# Designing a minibinder against a DUF1311 domain-containing protein

The binder covers a helical face of a DUF1311 domain-containing protein from Hyphomicrobiales, where a hydrophobic patch adjoins an acidic stretch bearing tyrosines. All structures and binding outcomes here are computed rather than measured.

Target sequence: MRRLLPALALLPLPAFAQVAQEIDVDEIEYCLAEVGYTGPADPRRCIGFVADSCQDSGGAGSAADCMTREAAAWNEVAKRRVELLKQRSKQAVAEAVVASQDSWTRYRDAQCGATGEFFFQYSGSAAAEWQAKCLRDAAAERALLLDDWLTRSEDFVQ

Starting binder, 91 residues: NERQERLVELLKRLIRLLRRIRKEDRKRRRASGKGGKGKDKKMSPKEMRRFRKKLRRFANMMEAGEDEEELESEMEELLEVLEERRRRRRR

Modelled complex:
Amino acid sequence: MRRLLPALALLPLPAFAQVAQEIDVDEIEYCLAEVGYTGPADPRRCIGFVADSCQDSGGAGSAADCMTREAAAWNEVAKRRVELLKQRSKQAVAEAVVASQDSWTRYRDAQCGATGEFFFQYSGSAAAEWQAKCLRDAAAERALLLDDWLTRSEDFVQ
Amino acid sequence: NERQERLVELLKRLIRLLRRIRKEDRKRRRASGKGGKGKDKKMSPKEMRRFRKKLRRFANMMEAGEDEEELESEMEELLEVLEERRRRRRR
């Protein structure tokens, strides 16, 4: 494949990818806001929403790809929550939150890597799927924990 | 190139507009005390999901490089539909 570099592949991919990620993040944020507003709410209902929509639109070749895409969106949600906690907290707390997030990231990668290795013993496609699910679920649970801290900090300061 | 820049900006405008509509609907629910009796004025969760699904389709088409001229026209049409709906709901 040595013809012209595809213009599609080179030009504005970062801009398109960034906007596509923003849509995924916005769908999660919308779900979280509606769950908390409209009744007895388990924010864990929002887990899977991006991946399901991704699979329905025929965009990815596999469930693993769609769960990985959702994991990236939950990681961005978590990042936003860390930034808010840093801004609202005194330095010692902000440093503890950052250190906790760094340690959690290393744990996530180790745990989900182990998940992938475990299931690879049976099937490569099963391994990819279980690892992607692990990454998504871990990112979602982390984002929800941080969101809960922000919510409690608002109630406490009142 | 210029068309692609317009597509990115249109998509951003659509995202911001849907966020604004959601924020306005939340204010209406608080003002009414129970979610409002004017469901004709409030965008239902089902309607909101349809519009968000369209945004996802647009993003997928942009990444694939499909029919950029038609895509631009569809985005502009959706913007107009949503803005007109907002104007009516303010009354």

Each round mutates the best design so far and is compared with it. Mutations are kept only when that comparison favors them.

## Round 1: R22W

Q: Where does R22W land relative to the starting design?

A: Far above it in predicted binding, so it is kept. In binder helix 1, arginine rests against target Y30. Tryptophan holds that contact, adds A33 and hydrogen-bonds to E34 as the pose shifts. Its broad ring probably covers this surface better.

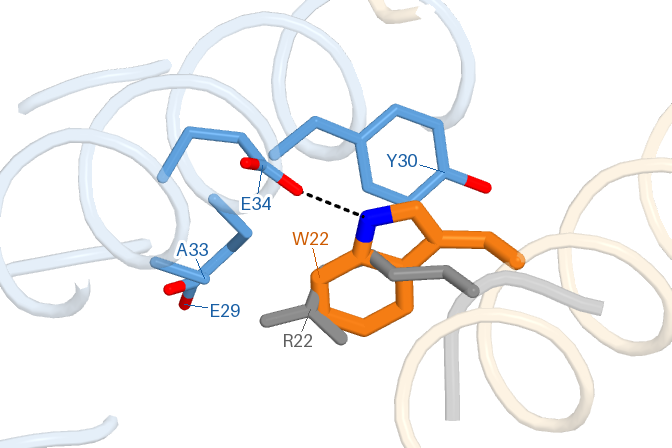
R22W beside target E29, Y30, A33 and E34, with the old side chain gray, the new one orange and target residues blue. Dashes in these pictures mark polar contacts in a single prediction; only those that persist from model to model count as bonds in the text.

## Round 2: R19K

Q: How does R19K affect binding?

A: Predicted binding is greatly impaired. The helix 1 arginine forms salt bridges with target E22 and D26, whereas lysine only grazes E22 in a different pose. Here, positive charge alone seems insufficient.

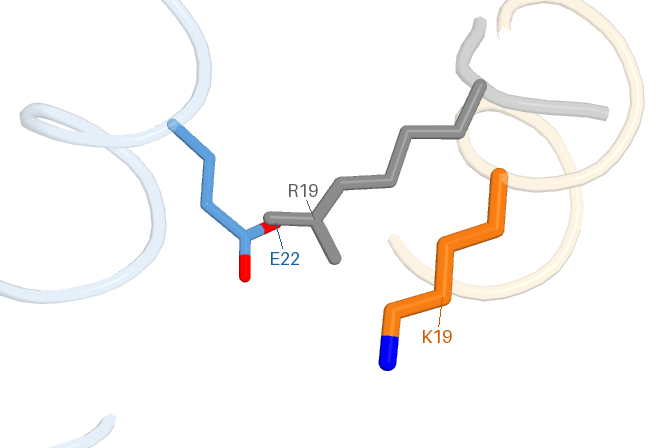
R19K near target E22, with the old binder overlaid on the new pose.

## Round 3: R19K+L55F+E63Y

Q: Is R19K+L55F+E63Y beneficial?

A: No, it is predicted to be detrimental. Binder K19 bridges to target E22 but loses the D26 bridge. In helix 2, F55 sits more firmly on target I23, while Y63 leaves F16 for A20, R69 and D24. The pose shifts and binder R56 loses its bridge to target D24, which may offset the added packing.

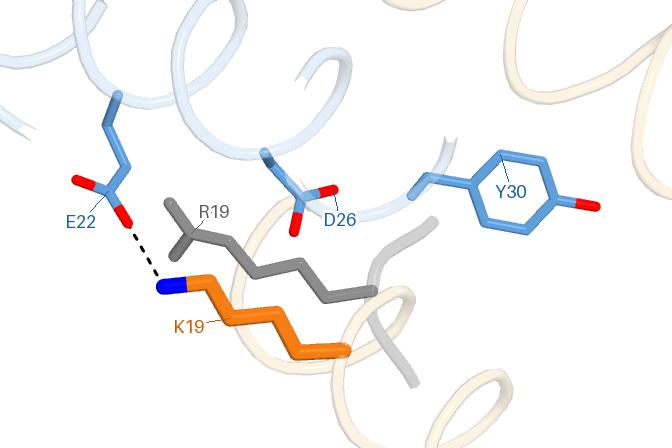
R19K with target E22, D26 and Y30.

## Round 4: R26M+K53Q+E63F

Q: Is R26M+K53Q+E63F positive, negative or null for affinity?

A: Negative, the prediction suggests. Binder M26 settles against target A33, Q53 loses a faint contact with S57, and F63 leaves F16 for R69. Again the pose shifts and binder R56 releases target D24, hinting that a ring at 63 fits awkwardly.

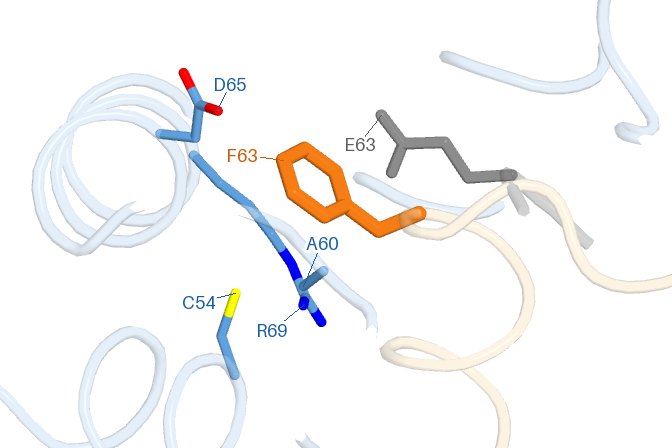
E63F near target C54, D65 and R69, with the old binder overlaid on the new pose.

## Round 5: R26E+R52F+E63M

Q: Does R26E+R52F+E63M bind less or more avidly?

A: More avidly in the model, and all three carry forward. In helix 2, F52 trades a salt bridge with target E27 for packing across D26, E27 and Y30, while binder R49 takes over the bridge. M63 stays on target F16, plausibly a better partner for that ring than glutamate. Binder position 26 remains peripheral. No single mutation can be credited.

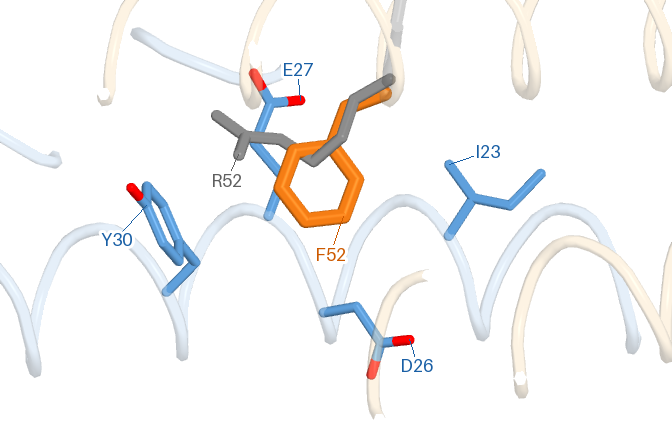
R52F against target I23, D26, E27 and Y30.

## Round 6: L11Y+R29I+K53R

Q: Where does L11Y+R29I+K53R land against the best design so far?

A: Far below it in the prediction. Beforehand, binder L11 lies on target V19 and I23, R29 pairs with E34, and K53 with D56. The variant has no reliable pose, so crowding by tyrosine and a lost charge pair are only possible explanations.

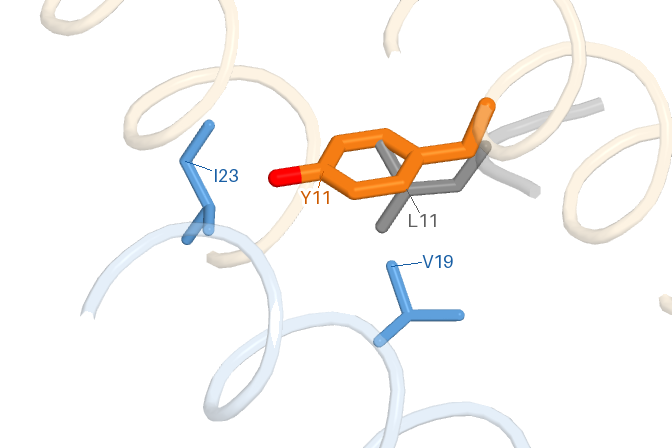
L11Y with target V19 and I23.

## Round 7: E26N+R29I+R57K

Q: What does E26N+R29I+R57K do to binding?

A: It impairs predicted binding. Binder N26 reaches target Y37, and position 57 still only brushes S57. I29 gives up arginine's salt bridge to target E34 and its packing on Y37, the likeliest cost.

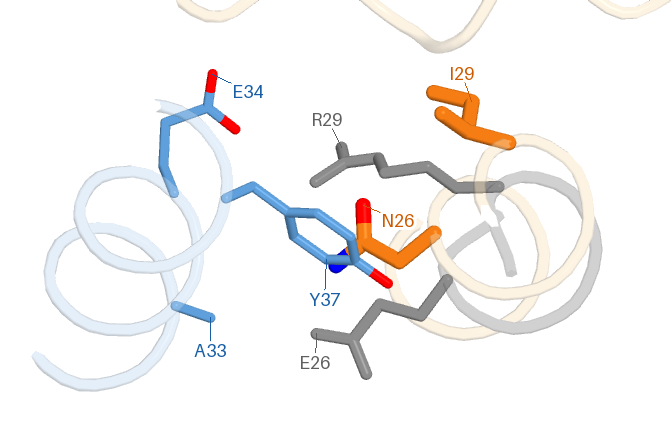
R29I and E26N near target A33, E34 and Y37.

## Round 8: M48A+N60E

Q: Does M48A+N60E help engage the target?

A: No, it is strongly detrimental in the model. Both sit in helix 2. A48 still touches target Y30, with much less side chain, while E60 turns a hydrogen bond to R69 into a salt bridge. Binder R56 also leaves target I23. Lost packing may outweigh the new charge pair.

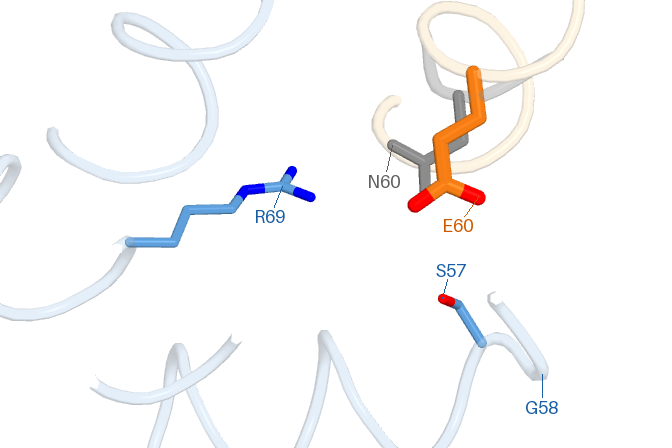
N60E beside target S57, G58 and R69.

## Round 9: R29L+P45I+R49W

Q: How does R29L+P45I+R49W rate for affinity?

A: Negative, as predicted by the model. Binder I45 sits more closely on target Y30 and E34, and W49 covers E27, C31 and F49. However, salt bridges from binder positions 29, 49 and 53 disappear. Extra nonpolar contact apparently cannot replace them on this acidic surface.

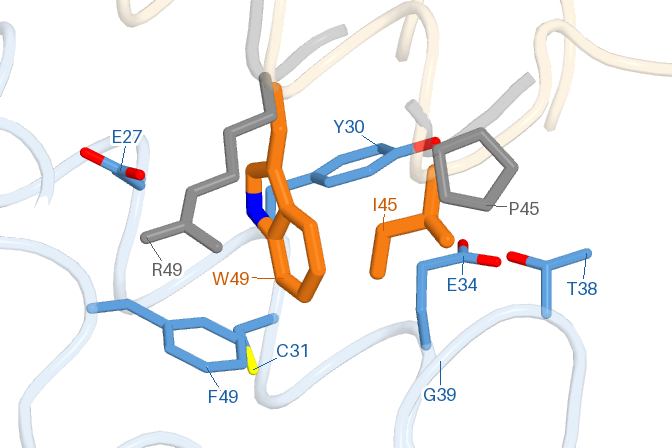
R49W and P45I among target E27, Y30, C31, E34 and F49.

## Round 10: V8W+M48V

Q: Is V8W+M48V a more or less avid binder?

A: Far less avid, by prediction. In helix 1, W8 extends valine's contact with target F16 to A15 and V19, while V48 stays on Y30. The pose shifts and binder L11 leaves target I23. Either added bulk at 8 or shorter reach at 48 could be responsible.

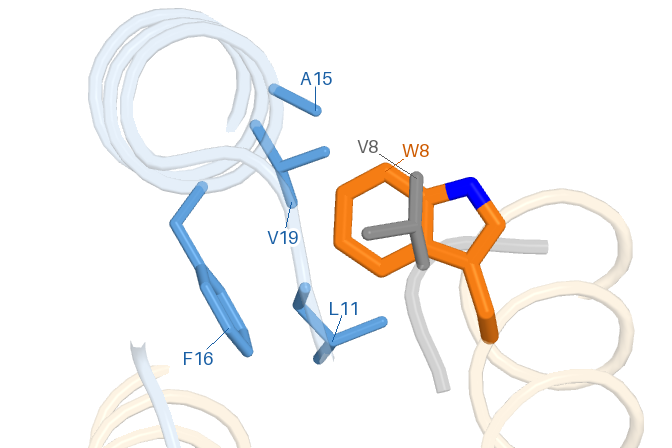
V8W against target A15, F16 and V19.

## Round 11: I15L+R19K

Q: Where does I15L+R19K stand against the best design so far?

A: Above it in predicted binding, so both are kept. In helix 1, L15 extends isoleucine's contact with target I23 to E22 and D26. K19 retains only the D26 salt bridge. Since R19K alone fared badly earlier, leucine's wider packing or the mutations from round 5 may accommodate it.

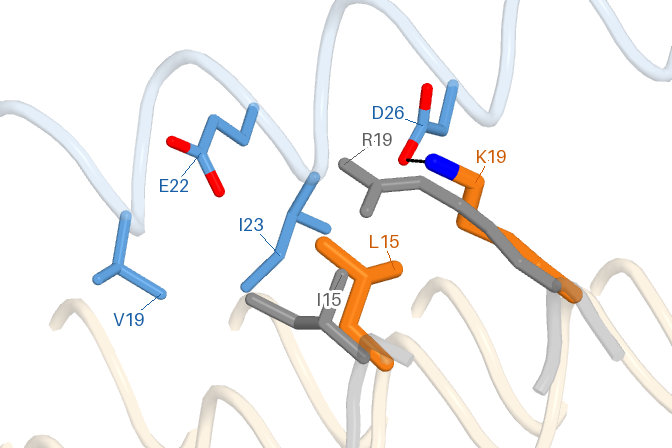
I15L and R19K beside target V19, E22, I23 and D26.

## Round 12: M48I+N60Q+M62L

Q: How does binding respond to M48I+N60Q+M62L?

A: It is greatly impaired in the model. Binder I48 adds target E34 to its Y30 contact, Q60 moves its hydrogen bond from R69 to S57, and L62 stays on F16. Binder L15 loses target D26, and R56 its hydrogen bond to S53. Branched replacements may fit less well than flexible methionines.

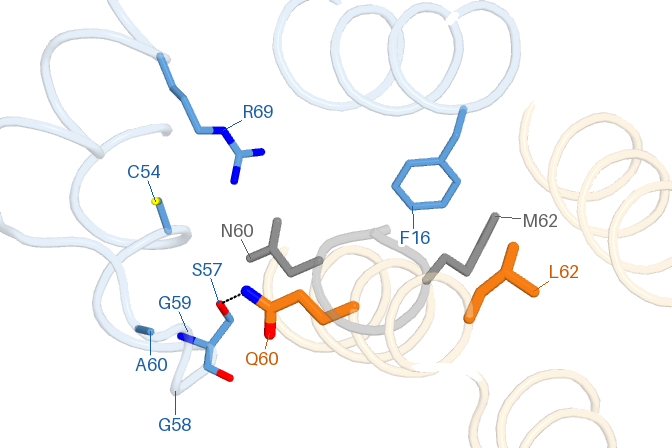
N60Q and M62L with target F16, S57 and R69.

## Round 13: V8A+K12E+M48I

Q: Can V8A+K12E+M48I be considered beneficial?

A: No, it is predicted to be very detrimental. Binder A8 keeps target F16 but loses A15, and I48 again touches Y30 and E34. E12 still lies on target V19, but brings negative charge toward an acidic target, a plausible penalty alongside the thinner packing.

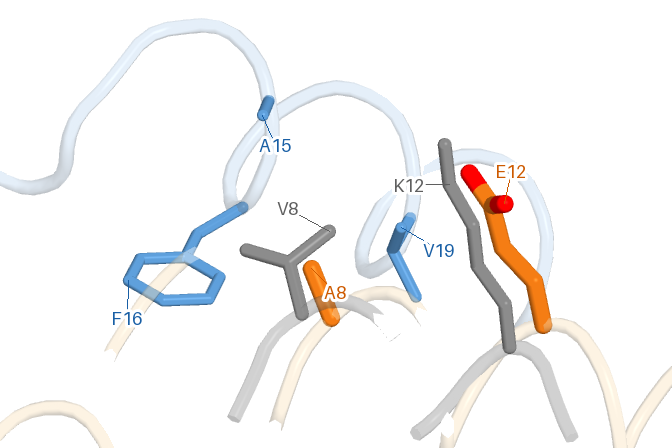
V8A and K12E near target A15, F16 and V19.

## Round 14: V8A+M48I+M62L

Q: Is V8A+M48I+M62L positive or negative for affinity?

A: Strongly negative in the prediction. Binder A8 again loses target A15, I48 adds E34, and L62 keeps F16. Elsewhere, binder L11 leaves target I23 and L15 leaves D26, suggesting looser seating of helix 1 even without a charge change.

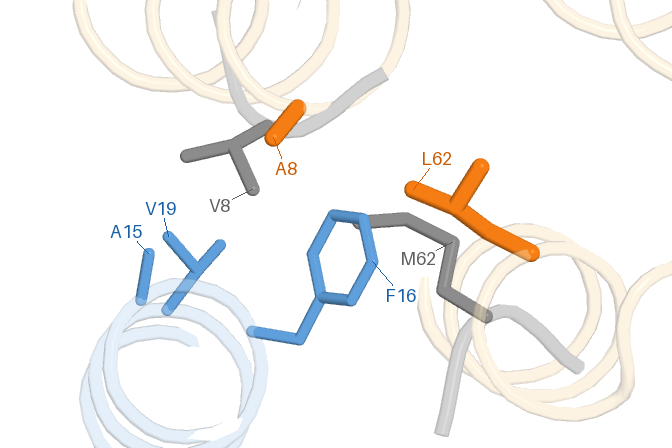
V8A and M62L around target A15, F16 and V19.

## Round 15: Q4A+W22M+F52L

Q: Does Q4A+W22M+F52L hold the target more or less avidly?

A: Far less avidly, the model indicates. Binder position 4 moves from target F16 to P12. M22 keeps Y30 but loses E29 and A33, while L52 trades Y30 for I23. Removing both rings around target Y30 is the likely cost.

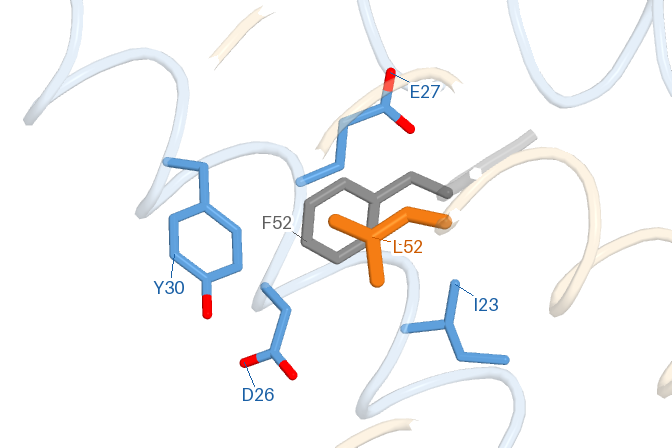
F52L with target I23, D26, E27 and Y30.

## Round 16: K12E+M62L

Q: Where does K12E+M62L land against the best design so far?

A: Far below it in predicted binding. Binder E12 and L62 keep their respective target partners, V19 and F16, but binder Q4 and V8 lose F16. Charge reversal or altered shape may unsettle this end; the contacts cannot distinguish them.

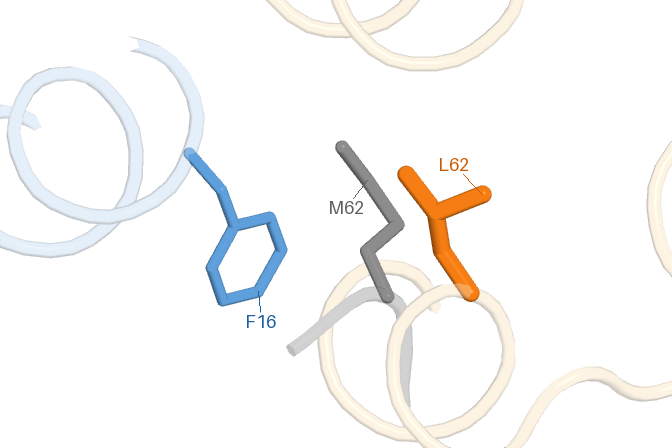
M62L beside target F16.

## The best design overall

The round 11 design, carrying I15L+R19K+R22W+R26E+R52F+E63M, is predicted to bind far better than the start, with a confidently modelled interface.

Final sequence: NERQERLVELLKRLLRLLKRIWKEDEKRRRASGKGGKGKDKKMSPKEMRRFFKKLRRFANMMMAGEDEEELESEMEELLEVLEERRRRRRR

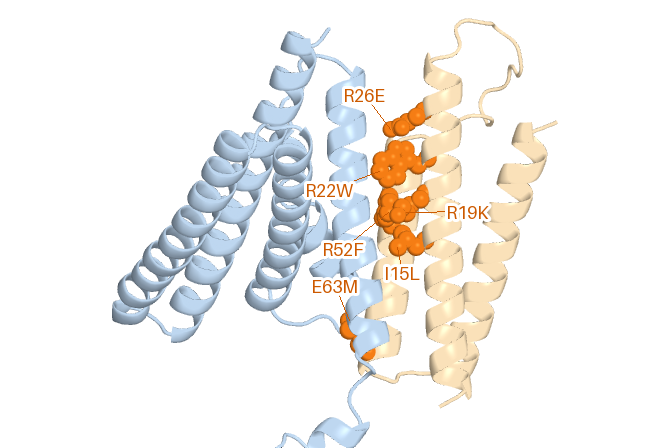
The final complex, with the target pale blue, the binder pale orange and side chains that differ from the start as orange spheres.

## What this target wants

Around target Y30, the predictions favor aromatic binder residues W22 and F52, together with M48. Only W22 shows its benefit in isolation. On the hydrophobic patch of target F16, V19 and I23, they favor medium-sized aliphatic side chains: binder V8, L11, L15, L55, M62 and M63.

The acidic stretch appears to want positive partners: binder K19 for target D26, R29 for E34, K53 for D56, and R56 for D24 and E27. Lysine at 19 is favored only in the later design with L15. Binder N60 supplies a hydrogen bond to target R69.

The predictions discourage replacing binder M48, N60 or M62, making position 29 nonpolar, reversing the charge at 12, resizing V8, or placing rings at 11 or 63. These warnings come from combined mutations, so individual blame remains uncertain.